# Nanobody mutations at the surface of a CYTH domain

The target is a CYTH domain-containing protein from Rhodospirillales, and the sequence used may be a single domain of it. The site combines strand residues, adjoining loops and a helical surface.

Target sequence: MSFEIERRFLVCQDVHRLCVDGDRILQGYFSFDGQSKIRIRTRGDEAFLTIKGPRHGVTRTEYERNIPVPLAAAMLSRLPWNRLIQKTRYIIPHDGMDWEIDVFEGLNAGLIIAEIELAHAEQEITLPPWIGREVTYDDRYGNSNLSVDPISAWVRAA

Starting nanobody sequence: QVQLQESGGGLVQAGDSLRLSCAASGRIVRVILMGWFRQAPGKEREFVAASVSFNLYADSVKGRFTISRNNAKNTVYLQMNSLKPEDTAVYYCVAVLIIREEDTGREVLQEYWGQGTQVTVSS

Predicted starting complex, target first:
Amino acid sequence: MSFEIERRFLVCQDVHRLCVDGDRILQGYFSFDGQSKIRIRTRGDEAFLTIKGPRHGVTRTEYERNIPVPLAAAMLSRLPWNRLIQKTRYIIPHDGMDWEIDVFEGLNAGLIIAEIELAHAEQEITLPPWIGREVTYDDRYGNSNLSVDPISAWVRAA
Amino acid sequence: QVQLQESGGGLVQAGDSLRLSCAASGRIVRVILMGWFRQAPGKEREFVAASVSFNLYADSVKGRFTISRNNAKNTVYLQMNSLKPEDTAVYYCVAVLIIREEDTGREVLQEYWGQGTQVTVSS
């Protein structure tokens, strides 16, 4: 068992010049026991199974393990395409820290989210100039929620 | 110290059935997934079936193979019906488990494989 501490932000400026050599990610979510979720993710030539517990502030209990790619593919095939998250993840260094920039595709196209992993919840960070509004606590931007309520549906509700 | 014990392999004729079983033993906190892969001579190891909260099957075995799990015994079964010569392979049990490490007491997610059991289907 490990804990993940991270903050999430919208990207408000064009960062495409900084986005080089990204990893293609395909992932989906399964309810496991009513309180935990299983995430299946492929990233490049690897696949991962993650058990995500409930979020407490910026922290979340998490178990993760590499799994065979054919097993991940079989699990993801149980989900319709409109429940899959498709994105490319880039690593952009800034002021001694590595930022993860996720450029979403498909039903979430147009969304770009920046994430930074922290050593502890109180860690101060220098925000890059392309960072917009913080969405750490906005559950709508969680990948599991985006897999069932994508941003394309938010616009259509108007 | 987790061990997977496979059983049920053998030599059968096309059209016959076999039932494989695989029991996980050790300091297991929770079974996340148990399943089966197979490897024919000269081929890559390939996915066959898995049980999570639901059952998954490779296309080549759908309708013929059934996976089931006994959670009280940490055991997975593969009922293999209508066997074909192309089902001939070594069948490996796989398990993804949450275990408690003896030295640290920490819970960690780990992947385990059995030693394999031979299934041979003659025409």

Numbering is sequential along each chain, with no antibody scheme, and all mutations are in the binder. Every structure and effect described here is computed rather than measured.

Initially, the binder's CDR1 meets target F32, D33, L49, I51 and L71. CDR2 covers target F30 and the helical A74, M75 and R78, while CDR3 runs along target Y63 to R65. Each variant is built on, and compared with, the best design so far.

## CDR3 along the target strand

The first variant, L to Q at position 109, is predicted to bind far more loosely than the starting design. The leucine lies against target Y63, E64 and R65, whereas the glutamine variant yields no reliable model of the complex. A polar amide is probably a poor substitute for this hydrophobic contact.

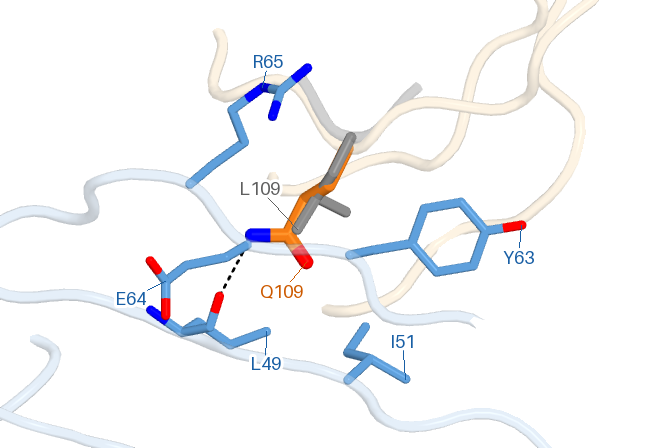
L to Q at position 109 with target I51, Y63, E64 and R65; in the close-ups the old side chain is gray, the new one orange and target residues blue. Each close-up shows one of several predicted models, with close polar atoms joined by dashes; the text counts only contacts that most of the models share.

After V to G at position 108, the binder is expected to hold the target more tightly, and glycine is carried forward. The valine only grazes target Y63, and the glycine grazes Y63 and M1. These faint contacts do not explain the gain, though added backbone freedom may help the loop settle.

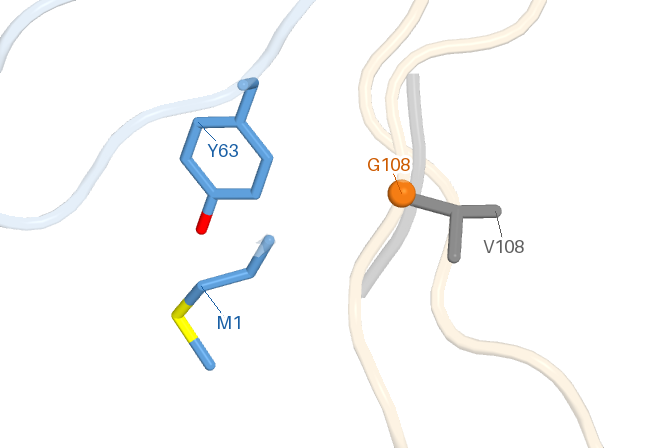
V to G at position 108, with target M1 and Y63.

For E to F at position 107 with L to W at position 109, the prediction is a large loss of affinity. Binder E107 rests on target Y63 and hydrogen-bonds to it, and its backbone bonds to that of target M1. With both aromatics present, the binder cannot be placed with confidence. Phenylalanine cannot make the side-chain hydrogen bond and tryptophan may crowd the strand, but their effects are not separable.

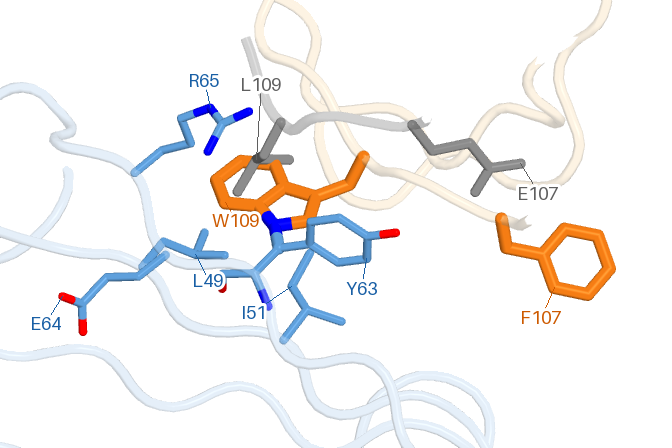
E to F at position 107 and L to W at position 109, with target I51, Y63, E64 and R65.

## CDR1 and CDR2 at the aromatic and helical surfaces

The variant with S to T at position 53 is modelled as about as tight a binder as the best design so far. The serine brushes target S31 and F32, and the threonine makes fuller contact with F32. That brings no evident benefit, so serine stays.

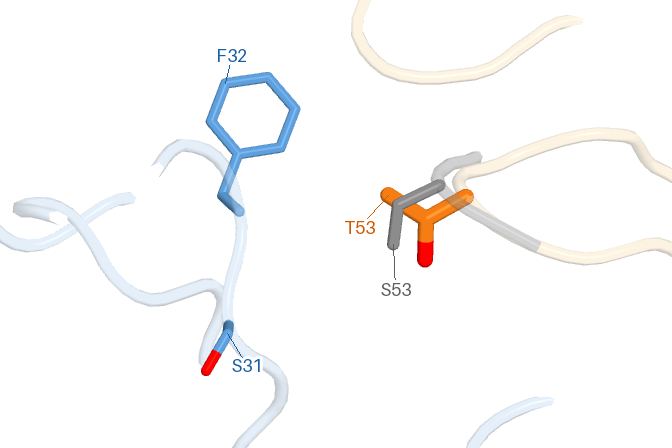
S to T at position 53, with target S31 and F32.

With F to H at position 54 and R to E at position 106, the predicted grip is much weaker. Binder F54 sits against target F30 and R78, while binder R106 has no consistent partner. The variant has no dependable bound structure. Histidine's smaller, more polar ring is a plausible cause, although the charge reversal may also matter.

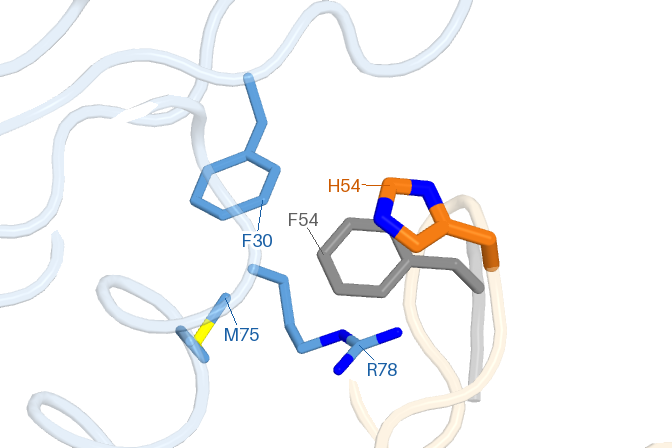
F to H at position 54, with target F30, M75 and R78.

Combining L to Q at position 33 with L to P at position 56 gives a large computed drop in affinity. Binder L33 contacts target L71, and binder L56 covers target A74, M75 and R78. No convincing complex emerges without them. Either change could be responsible, since glutamine adds polarity at a hydrophobic contact and proline constrains the backbone.

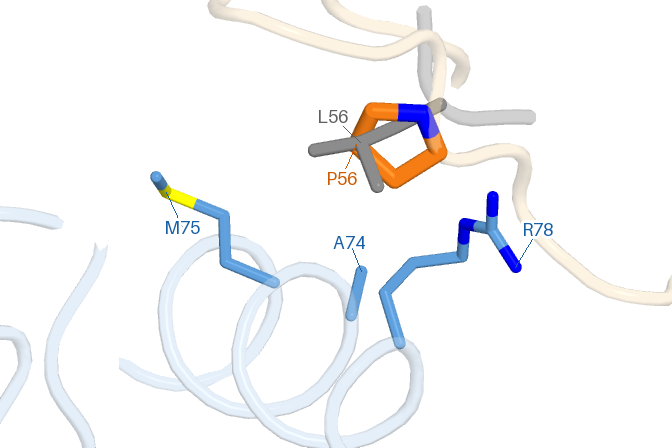
L to P at position 56, with target A74, M75 and R78.

## CDR3 around target Y63

The variant carrying L to F at position 109 is predicted to be a far looser binder than the best design so far. The leucine's contacts with target Y63 to R65 give way to an uncertain placement of the binder. Phenylalanine is also hydrophobic, so size or shape appears to matter as well.

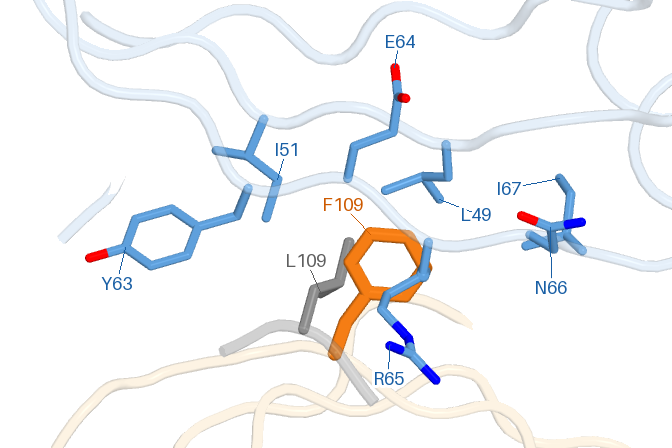
L to F at position 109, with target I51 and Y63 to I67.

After L to V at position 109, the binder is expected to hold on much more loosely. Again the complex cannot be modelled reliably. The shorter valine may not reach target Y63 to R65 as leucine does. Together, the substitutions here suggest a close fit to leucine's length, shape and nonpolar character.

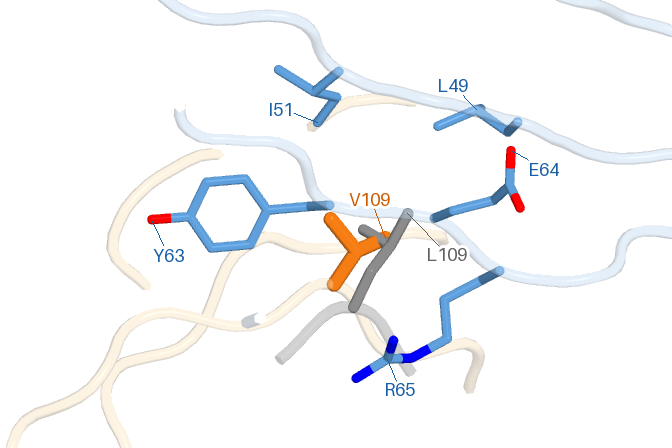
L to V at position 109, with target I51, Y63, E64 and R65.

For I to D at position 98 with G to R at position 108, predicted affinity falls sharply. Binder I98 leans on target Y63, and G108 lies at the margin near target M1 and Y63. The variant has no well-defined binding mode. Aspartate puts charge at a hydrophobic contact, and arginine adds bulk and restricts the backbone; either could account for the loss.

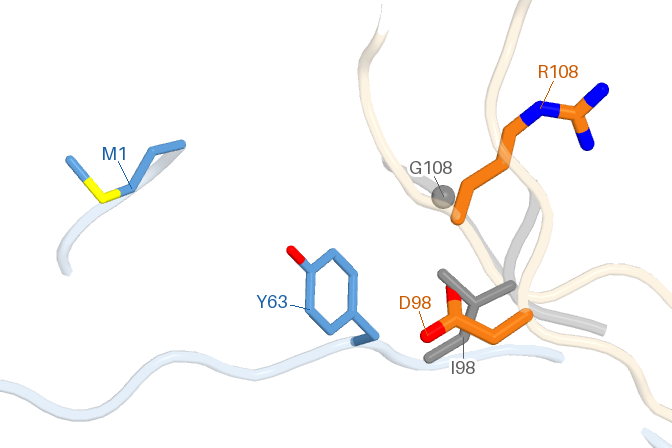
I to D at position 98 and G to R at position 108, with target M1 and Y63.

## The helix and the central hydrophobic surface

The variant with L to I at position 56 and Q to G at position 110 is modelled as a looser binder than the best design so far. Isoleucine keeps the contacts with target A74 and M75 but loses R78. Glycine gives up the glutamine's hydrogen bond to target R65, and the backbone bond between binder E107 and target M1 also disappears. Both mutations remove contacts, so both may contribute.

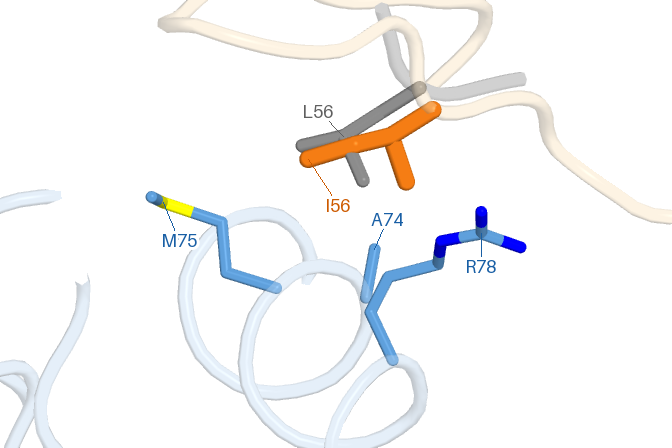
L to I at position 56, with target A74, M75 and R78.

With L to Q at position 33 and V to I at position 52, the computed hold on the target is far weaker. The original residues contact target L71 and M75, respectively, and the variant gives no trustworthy complex. Both variants containing Q33 fare badly, which suggests that target L71 needs a nonpolar partner, but this mutation is never tested alone.

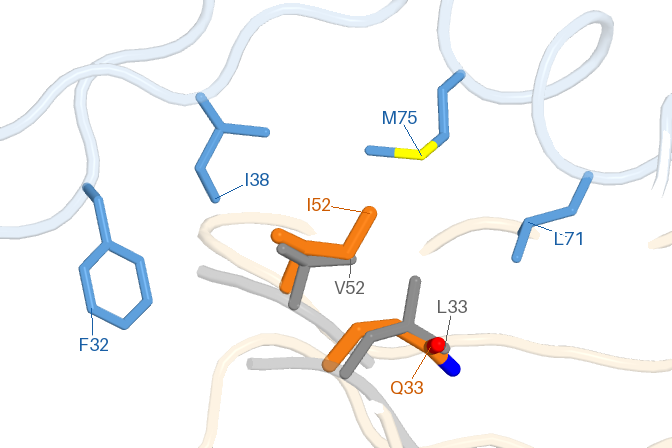
L to Q at position 33 and V to I at position 52, with target F32, I38, L71 and M75.

Pairing I to N at position 32 with S to D at position 53 brings a large predicted loss of affinity. Binder I32 nestles among target F32, L49 and I51, with binder S53 at the edge near target S31 and F32. The variant's position on the target is unresolved. An amide in this hydrophobic cluster and a charge beside it are both plausible liabilities.

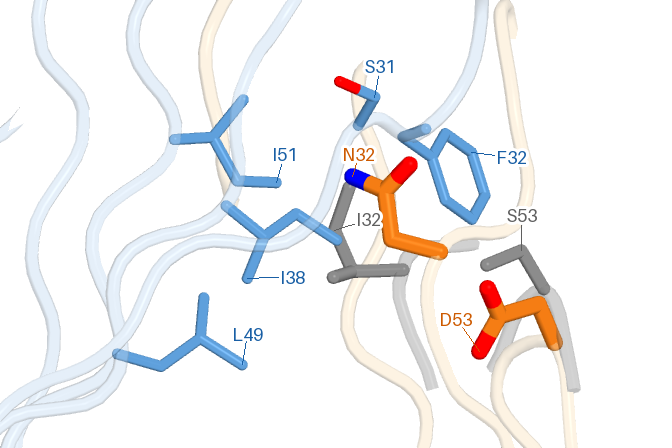
I to N at position 32 and S to D at position 53, with target S31, F32, L49 and I51.

## Around target R65, D33 and L71

The variant with V to I at position 96 and Q to E at position 110 is predicted to bind more tightly than the best design so far, and both mutations are kept. Isoleucine turns a marginal contact with target I67 into a firm one, and glutamate replaces the hydrogen bond to target R65 with a salt bridge. Elsewhere, binder V52 gains target F32 while binder W113 loses target P68. Extra reach and complementary charge may both help, but neither is isolated.

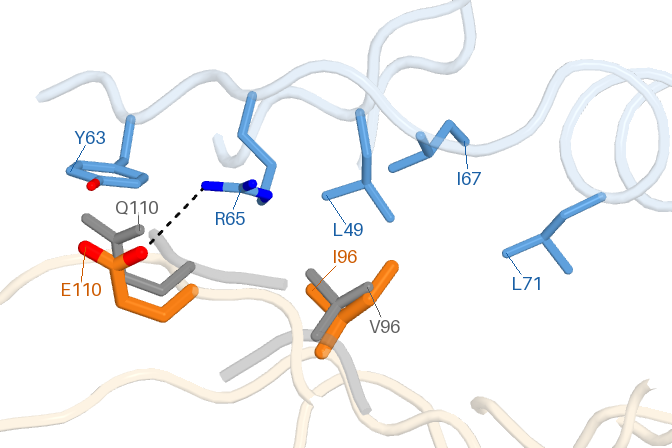
V to I at position 96 and Q to E at position 110, with target R65 and I67.

After R to E at position 30, the binder is expected to hold the target far more loosely. The glutamate still touches target F32, but the arginine's salt bridge to target D33 is gone, as is binder V52's contact with F32. Replacing attraction with like charges probably explains the loss.

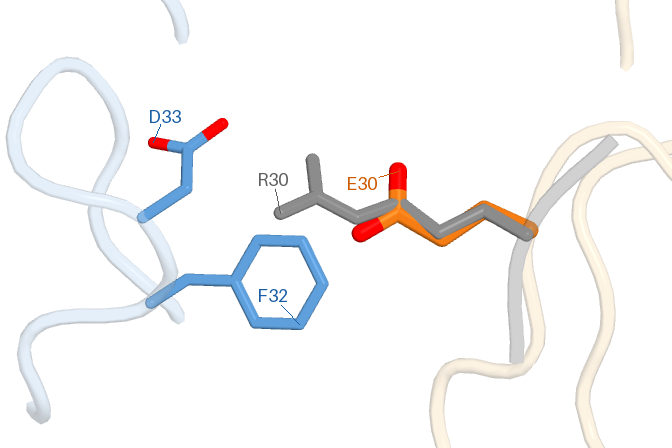
R to E at position 30, with target F32 and D33.

For E to L at position 111, the prediction is a gain of affinity, and leucine is retained. The glutamate contacts target R65 without a salt bridge, whereas leucine touches both R65 and I67. Binder F37 and W113 regain target L71 and P68, respectively, although binder I96 loses I67. Leucine probably suits the nonpolar surface formed by I67 and the arginine's stem.

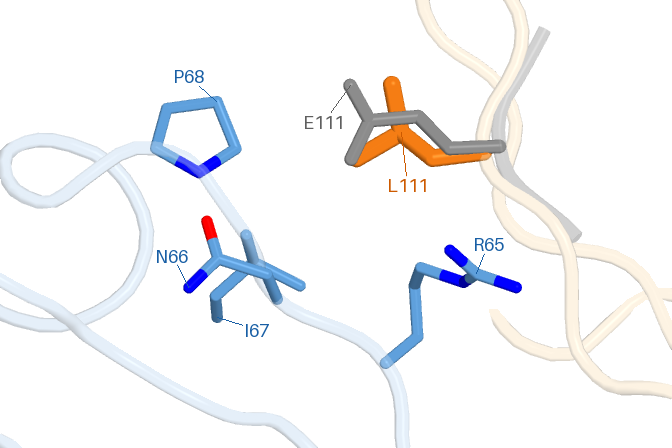
E to L at position 111, with target R65, I67 and P68.

The variant with A to P at position 50 is modelled as a far looser binder than the best design so far. Proline makes more contact with target L71 than alanine does, but binder F47 loses L71, and binder I98 and L109 lose target I51. The rigid ring may distort the backbone and shift the binder's seating.

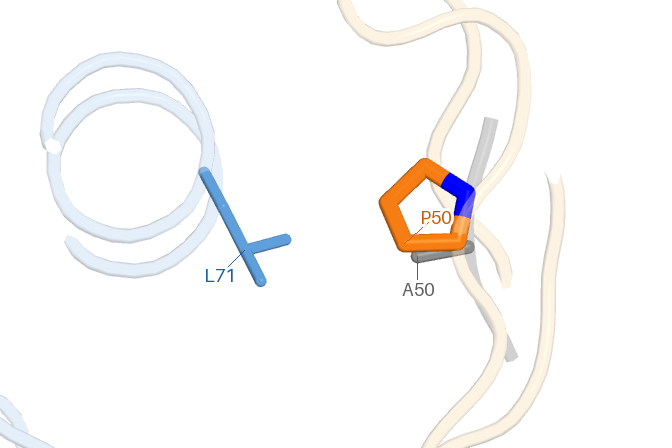
A to P at position 50, with target L71.

## What the predictions favor

The best design overall carries V to I at position 96, V to G at position 108, Q to E at position 110 and E to L at position 111, all in CDR3. It is predicted to bind far more tightly than the starting design, with a confidently modelled interface.

Final nanobody sequence: QVQLQESGGGLVQAGDSLRLSCAASGRIVRVILMGWFRQAPGKEREFVAASVSFNLYADSVKGRFTISRNNAKNTVYLQMNSLKPEDTAVYYCVAILIIREEDTGREGLELYWGQGTQVTVSS

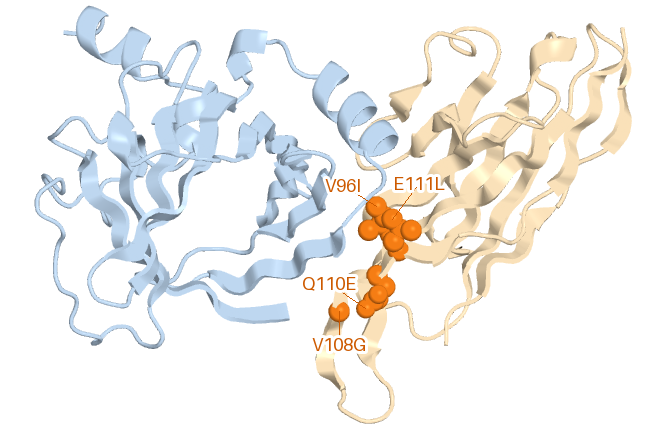
The final complex, with the target pale blue, the binder pale orange and side chains that differ from the start as orange spheres.

The predictions favor well-fitted hydrophobic side chains across this site. The clearest case is binder L109, against target I51 and Y63 to R65, where polar, shorter and aromatic replacements all fare badly. Binder L111 extends the nonpolar contact to target I67. Paired mutations also support keeping binder I32 at target F32, L49 and I51, binder I98 at target Y63, and binder L33, F54 and L56 along the helix.

Charges are favored where they meet a complementary partner: binder R30 with target D33 and, on less direct evidence, binder E110 with target R65. Glycine is preferred at binder position 108. The predictions argue against an acidic residue at position 30, proline at position 50, and polar or charged groups at the hydrophobic contacts.